Tuning a minibinder against a four helix bundle protein

A tryptophan, flanked by other aromatic side chains, is the landmark of this site on a four helix bundle protein from a Candidatus Saccharibacteria bacterium.

Target sequence: MEGNSNDKPARSFKDLRVWQESYKLSIGIYKLCDSFPAHERYGLSSQMCRAAVSVSSNIAEGFGRRSAKEKDQFYSMANGSLTELENQILIARGINYATDKVAEKYLEQCATVHKMLITLQKVNKNRS

Starting 64-residue minibinder: MFDVEDLSERSLEGLIDKLEEVVERLAKDDKFEDPEEQEEWVELFREIKEYAREVLERKRRERQ

The two are predicted to dock like this:
């Protein structure tokens, strides 16, 4: 009997729900920014869209790293981008670029991704 | 389907540019553990970008 059946299931990135939710969030943020004044094109709109895409790209990079430590570094960067985005959504609400209802919708999506990232980081810490 | 059909032309242009940056960064990354997984990520982001470009070009044609 060969002792190489220590298979952890290879996870397809299609099964990575945190990435899927971060992608949906990113598209939503682009849609939200379409309603912002044109003078924000290179200001708040650009900053929010960059932060949103960075969440998903940092998740992809972390998923591809070998070591748990490197994975955690990228997942922490994804959390940082998510926090930046949350702050920007709150600013957009405060200056009436987004209604309370729309802002709360996207803040709930951010909270969902944040919870999934925390879970992903905990699972990552428990691996050898 | 990648849910980009309702984005404005401006947002599609911005998304395409950002996705190109992501594709280039992921493709050049020499620290991925598994090159096949890396290629799958690169191809996924490339597919999203190319679909967004198709949507953008369709919107431009409909406007003309």
């Amino acid at each position: 009997m060969e002792g190489n059946s220590n298979d952890k299931p290879a996870r397809s990135f299609k099964d990575l729900r945190v990435w899927q939710e971060s992608y949906k969030l990113s598209i939503g943020i682009y849609k939200l920014c379409d309603s912002f004044p044109a003078h924000e094109r290179y200001g708040l709109s650009s900053q929010m869209c960059r932060a949103a895409v960075s969440v998903s790209s940092n998740i992809a990079e972390g998923f591809g790293r070998r070591s748990a430590k490197e994975k955690d570094q990228f997942y922490s960067m994804a959390n940082g981008s998510l926090t930046e985005l949350e702050n920007q959504i709150l600013i957009a609400r405060g200056i009436n670029y987004a209604t309370d209802k729309v802002a709360e919708k996207y803040l709930e999506q951010c909270a969902t991704v944040h919870k999934m990232l925390i879970t992903l980081q905990k699972v990552n810490k428990n691996r050898s | 389907m990648f849910d980009v059909e309702d984005l404005s032309e401006r947002s599609l242009e911005g998304l395409i540019d950002k996705l190109e940056e992501v594709v280039e960064r992921l493709a050049k990354d020499d620290k991925f553990e598994d090159p096949e997984e890396q290629e799958e990520w690169v191809e996924l982001f490339r597919e999203i970008k190319e679909y967004a470009r198709e949507v953008l070009e369709r919107k431009r044609r409909e406007r003309q």

All structures, and all judgments of whether binding rises, falls or holds, are computed rather than measured. Each round mutates the current lead, the best binder so far. Mutated residues belong to the binder, and the partners they touch belong to the target.

1. Q: Does Glu37Lys/Phe45Gln damage predicted binding? A: It does, severely. In the starting design's second helix, Glu37 rests on target Phe63, and Phe45 lies against Trp19 and Ala60. The variant cannot be placed reliably. Losing a ring beside the tryptophan is a plausible cause, though the charge reversal may contribute.

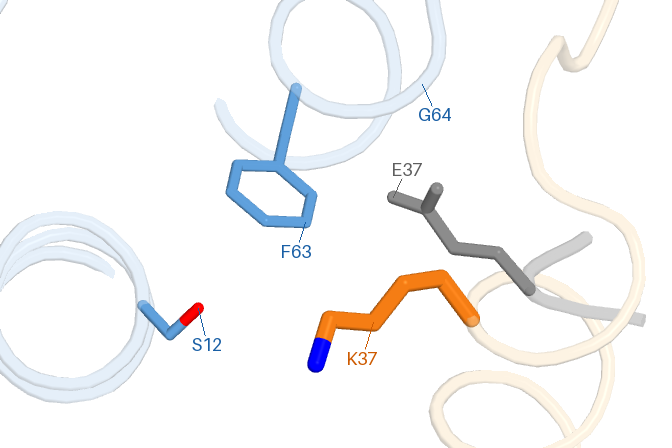
Glu37Lys near target Phe63 and Gly64, with the old side chain gray, the new one orange and target residues blue. Here and below, any dashes link polar atoms that lie close in one sampled model; a bond that most other predictions lack is treated as absent in the text.

2. Q: What's Phe2Val/Ser8Gly likely to do to binding? A: Next to nothing is predicted, so the current lead stays. In the opening loop, position 2 leaves target Tyr23 for Ile27, Gly28 and Lys31. Gly8 loses serine's side-chain hydrogen bond to Asp34 but keeps the backbone one. New contacts from binder Met1 and Asp6 may offset the losses.

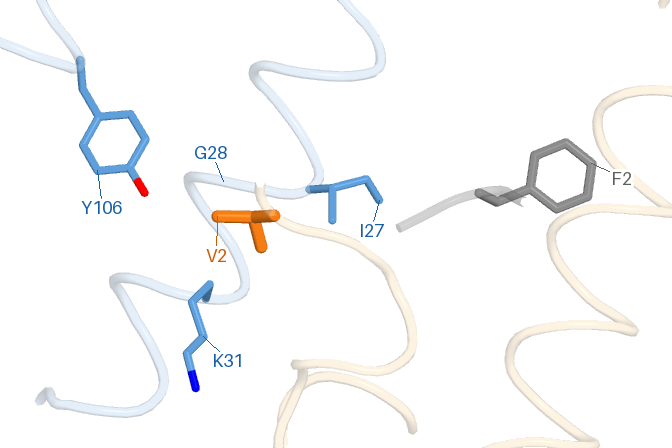
Phe2Val near target Ile27, Gly28 and Lys31, with the old binder superimposed on the new pose.

3. Q: Is Phe2Tyr/Phe32Asp better, worse or tied? A: Worse, by prediction. Tyr2 keeps a backbone hydrogen bond to target Tyr23 but loses the packing. In the loop between the helices, position 32 trades contact with Gly64 for hydrogen bonds to Arg66 and Ser67. Its acid also approaches Glu70, and that repulsion may outweigh the new bonds.

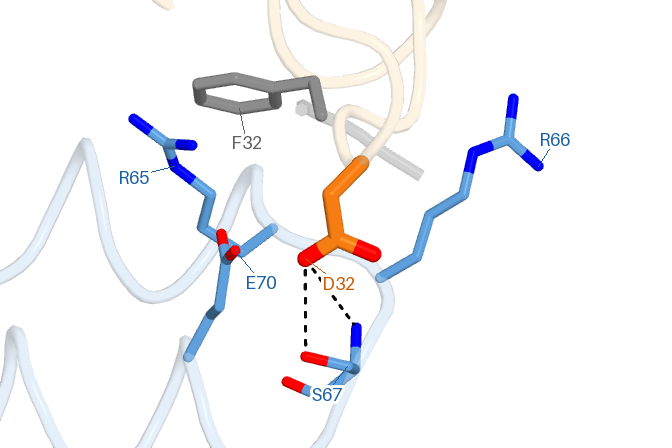
Phe32Asp near target Arg66, Ser67 and Glu70, with the old binder superimposed on the new pose.

4. Q: Does Leu44Trp/Ile48Met help, hurt or do neither? A: It hurts predicted binding badly. In the second helix, Leu44 touches target Phe13 and Trp19, whereas Trp44 keeps only Trp19. Met48 adds Trp19 to the existing Tyr23 contact. Binder Glu40 also leaves Phe13, suggesting that these larger or longer side chains fit the aromatic patch poorly.

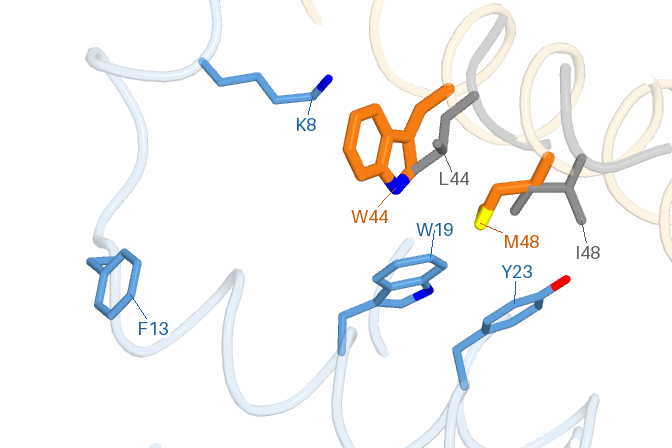
Leu44Trp/Ile48Met beside target Phe13, Trp19 and Tyr23.

5. Q: Does Arg10His/Phe45Tyr show enhanced predicted affinity over the current lead? A: Yes, and both mutations carry forward. His10, in the first helix, leans on target Arg41 as arginine did, probably with less repulsion. Tyr45 gives up Ala60 but stays against Trp19 and adds a hydrogen bond to it. Either mutation could supply the gain.

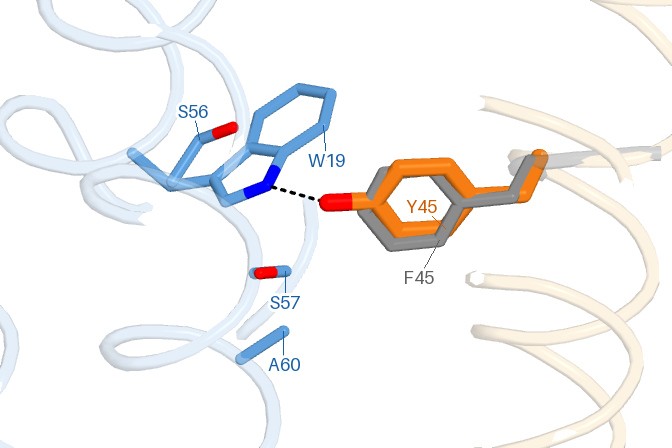
Phe45Tyr with target Trp19, Ser56, Ser57 and Ala60.

6. Q: Is Leu7Phe/Lys18Arg/Arg25Ala/Lys31His expected to harm binding? A: Yes, greatly. In the first helix, Ala25 forfeits a salt bridge to target Glu61 and a hydrogen bond to Ser57. Arg18 keeps Val53 and bonds to Ser54, but brings positive charge close to Arg50. In the loops, Phe7 adds Ile27 and His31 gains a hydrogen bond to Arg65. Poorer charge pairing may outweigh these additions.

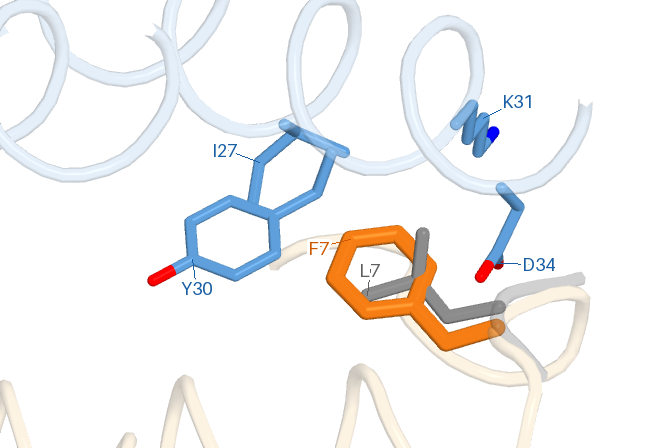
Leu7Phe among target Ile27, Tyr30, Lys31 and Asp34.

7. Q: How is Leu26Phe/Glu40Gly likely to affect binding? A: It is predicted to enhance it, and becomes the current lead. Leu26, in the first helix, hardly reaches target Glu61, while Phe26 spreads across Ser57, Ala60 and Glu61. Gly40, in the second helix, largely lets go of Phe13. The ring plausibly fills spare space, though its effect is not isolated.

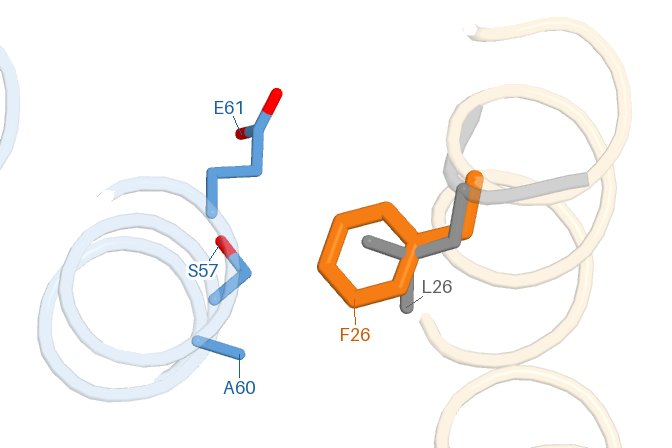
Leu26Phe beside target Ser57, Ala60 and Glu61.

8. Q: Which tag fits Asp6Pro/Phe32Trp: better, worse or tie? A: Worse, as modelled. In the opening loop, Pro6 settles against target Lys31, which aspartate only grazed. Trp32 keeps Gly64 and adds Glu61. These contacts do not explain the decline.

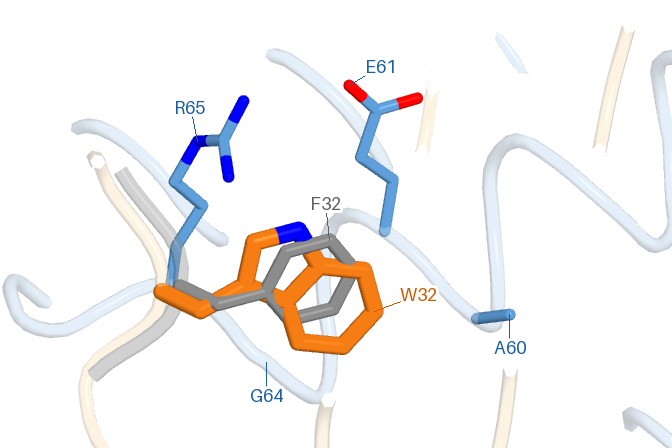
Phe32Trp near target Glu61, Gly64 and Arg65.

9. Q: Is Phe2Asp/Leu7Ile/Glu33Asp/Gly40Asp helpful, harmful or neutral? A: Harmful to predicted binding. Asp2 loses the backbone bond to target Tyr23 and finds no stable partner, while Ile7 keeps Tyr30 but drops Lys31. Asp33 preserves the middle loop's contacts with Gly64 and Arg66, and Asp40 regains Phe13. A looser opening loop may be responsible.

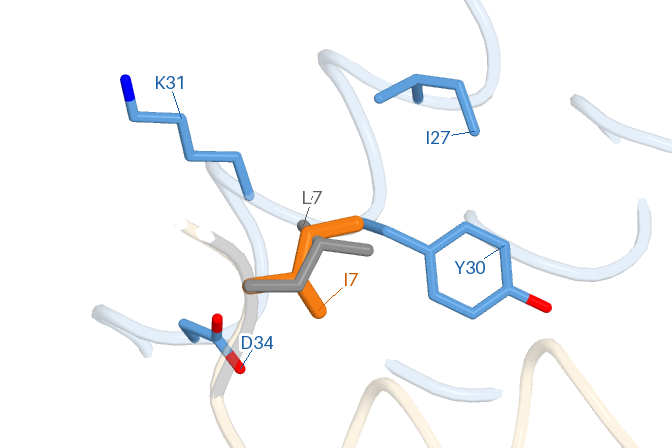
Leu7Ile with target Ile27, Tyr30, Lys31 and Asp34.

10. Q: Does Asp3Asn/Ser8Phe/Val22Ala/Ile48Phe raise computed affinity? A: No, it falls sharply. Asn3, in the opening loop, loses a salt bridge to target Lys31, and Ala22, in the first helix, scarcely reaches valine's partner Ser57. Phe8 replaces a side-chain hydrogen bond with a ring against charged Asp34, probably a poor exchange. Phe48 adds Trp19 alongside Tyr23 without rescuing the variant.

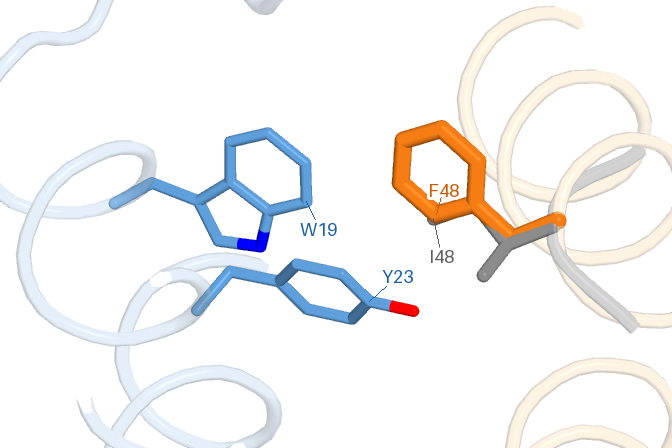
Ile48Phe beside target Trp19 and Tyr23.

11. Q: Does predicted binding suffer with Leu7Phe/His10Tyr/Glu33Pro/Leu44Ile? A: It does, heavily, and no trustworthy complex emerges. In the current lead, Leu7 touches target Tyr30 and Lys31, His10 meets Arg41 and Tyr42, and Leu44 covers Phe13 and Trp19. Glu33 bonds backbone to backbone with Gly64. Proline lacks an amide hydrogen and could disrupt that link, but the cause remains uncertain.

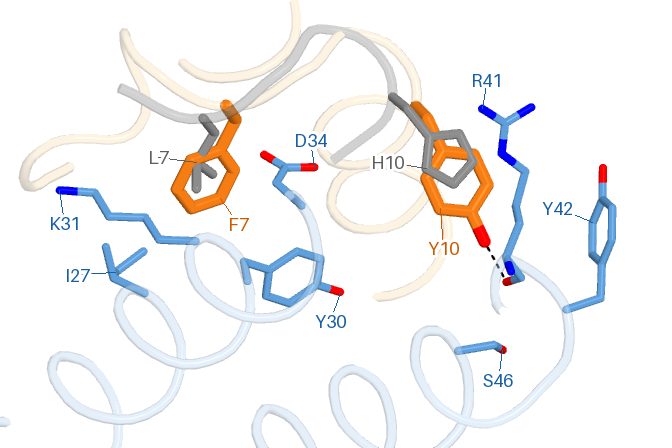
Leu7Phe/His10Tyr near target Tyr30, Lys31, Arg41 and Tyr42.

12. Q: What is Val22Ala/Phe32Leu expected to do to binding? A: Diminish it greatly. Ala22 again falls short of target Ser57, and Leu32 shifts from Gly64 to Arg65. Binder Arg25 and Phe26 lose their hold on Ser57 too, so the smaller side chains may unsettle this whole region.

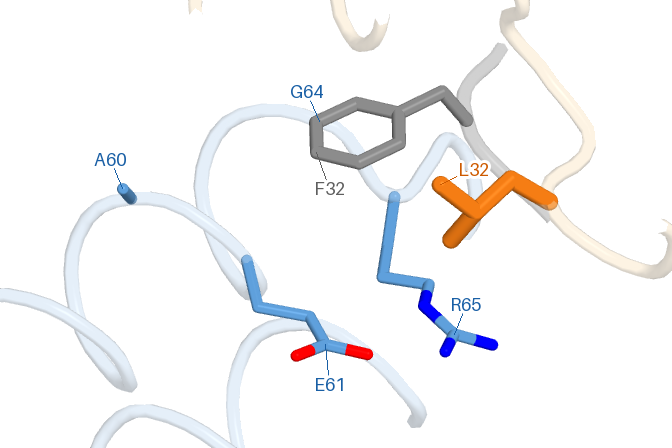
Phe32Leu near target Glu61, Gly64 and Arg65.

13. Q: Does Leu7Gln/Ser11Leu/Lys31Gln/Phe32Ser come out ahead, behind or level? A: Far behind in the predictions, with no dependable placement. Ser11, in the first helix, hydrogen-bonds to target Asp34 and the Tyr30 backbone, which a leucine side chain cannot do. The other mutations replace loop residues resting on target Tyr30, Lys31, Arg65 and Gly64, so both ends of the interface may weaken.

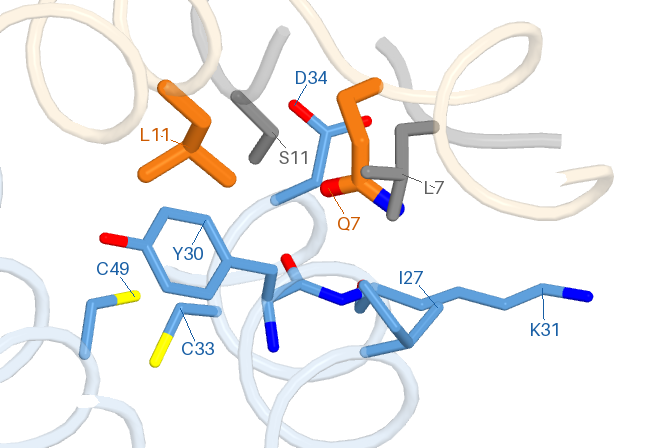
Leu7Gln/Ser11Leu near target Tyr30, Lys31 and Asp34.

14. Q: How does Leu7Asp/Ser8Tyr/His10Asp/Gly14Glu rate: helps, hurts or neutral? A: It hurts predicted binding severely, leaving the pose unresolved. It replaces Leu7 on target Tyr30 and Lys31, Ser8 on Asp34, His10 on Arg41 and Tyr42, and the first helix's Gly14, which skims Tyr30. Added acids and bulk may be unwelcome around Tyr30 and Asp34.

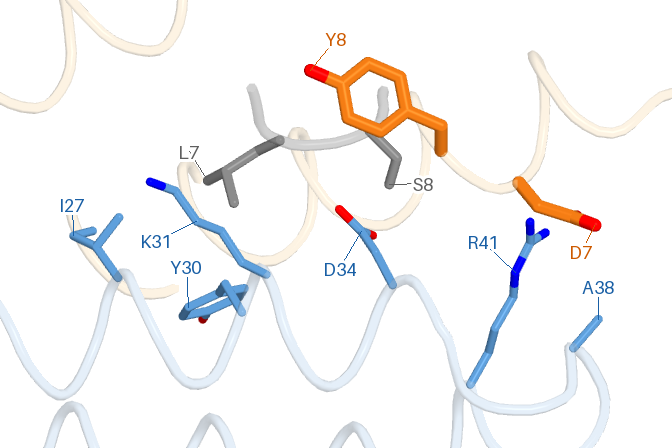
Leu7Asp/Ser8Tyr near target Tyr30, Lys31 and Asp34, with the variant superimposed on the earlier design's pose.

15. Q: Is Lys18Gln/Val22Ile/Lys31Gly/Ile48Leu predicted to bind more tightly than the current lead? A: Yes, and all four mutations are kept. Gln18 retains target Val53, removes a positive charge beside Arg50, and hydrogen-bonds to Tyr30 and the Cys49 backbone. Ile22 stays on Ser57, Gly31 swaps packing against Arg65 for a backbone hydrogen bond, and Leu48 reaches Trp19 as well as Tyr23. Better polar pairing may help, but no single mutation can take the credit.

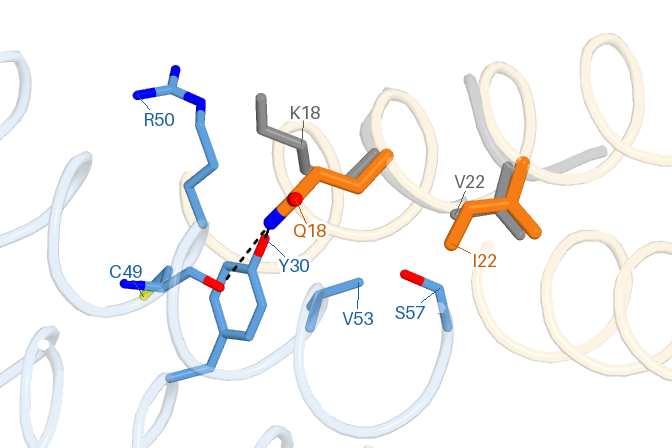
Lys18Gln/Val22Ile with target Tyr30, Cys49, Arg50, Val53 and Ser57.

16. Q: Does Trp41Leu/Leu44Ser damage modelled binding? A: It does. In the second helix, Trp41 spans target Phe13, Leu16, Trp19 and Ala60, whereas Leu41 keeps only Phe13 and Ala60. Ser44 retains Phe13 but exchanges Trp19 for Lys14. Uncovering the target's tryptophan is a likely reason.

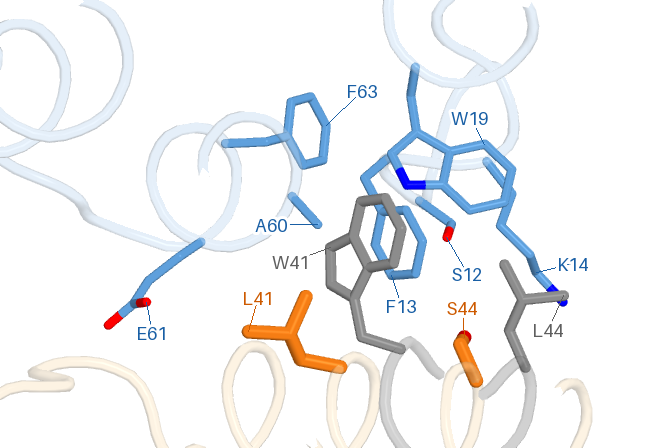
Trp41Leu/Leu44Ser with target Phe13, Lys14, Trp19 and Ala60.

The best design overall comes from round 15 and includes the mutations of rounds 5 and 7. It is predicted to bind far better than the start, with a confidently modelled interface.

Final sequence: MFDVEDLSEHSLEGLIDQLEEIVERFAKDDGFEDPEEQEGWVELYRELKEYAREVLERKRRERQ

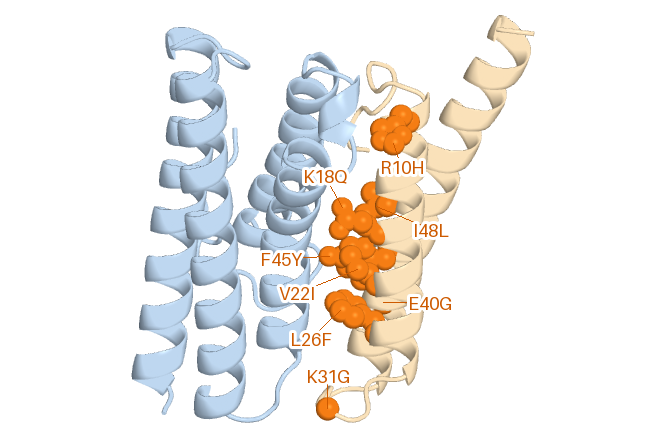
The final complex, with the target pale blue, the binder pale orange and side chains that differ from the start as orange spheres.

What does this target want? The predictions favor hydrophobic cover over target Phe13, Trp19 and Tyr23, supplied by binder Trp41, Leu44 and Leu48, with Tyr45 adding a hydrogen bond. Along target Ser57 to Glu61, they favor substantial nonpolar side chains, binder Ile22 and Phe26, beside the salt bridge from Arg25. Around target Tyr30 and Asp34, the preferred binder has leucine at 7, small residues at 8, 11 and 14, and neutral, hydrogen-bonding glutamine at 18, with His10 against nearby target Arg41. Binder Phe32 and the backbone at 31 and 33 hold the target loop at Gly64 and Arg65.

The predictions disfavor shrinking binder positions 22 or 41, replacing Leu7, Phe32 or Leu44, and bringing like charges close to target Arg50 or Glu70. Extra contacts alone do not assure a predicted gain. Because every round combines mutations, each preference for a single position remains an inference.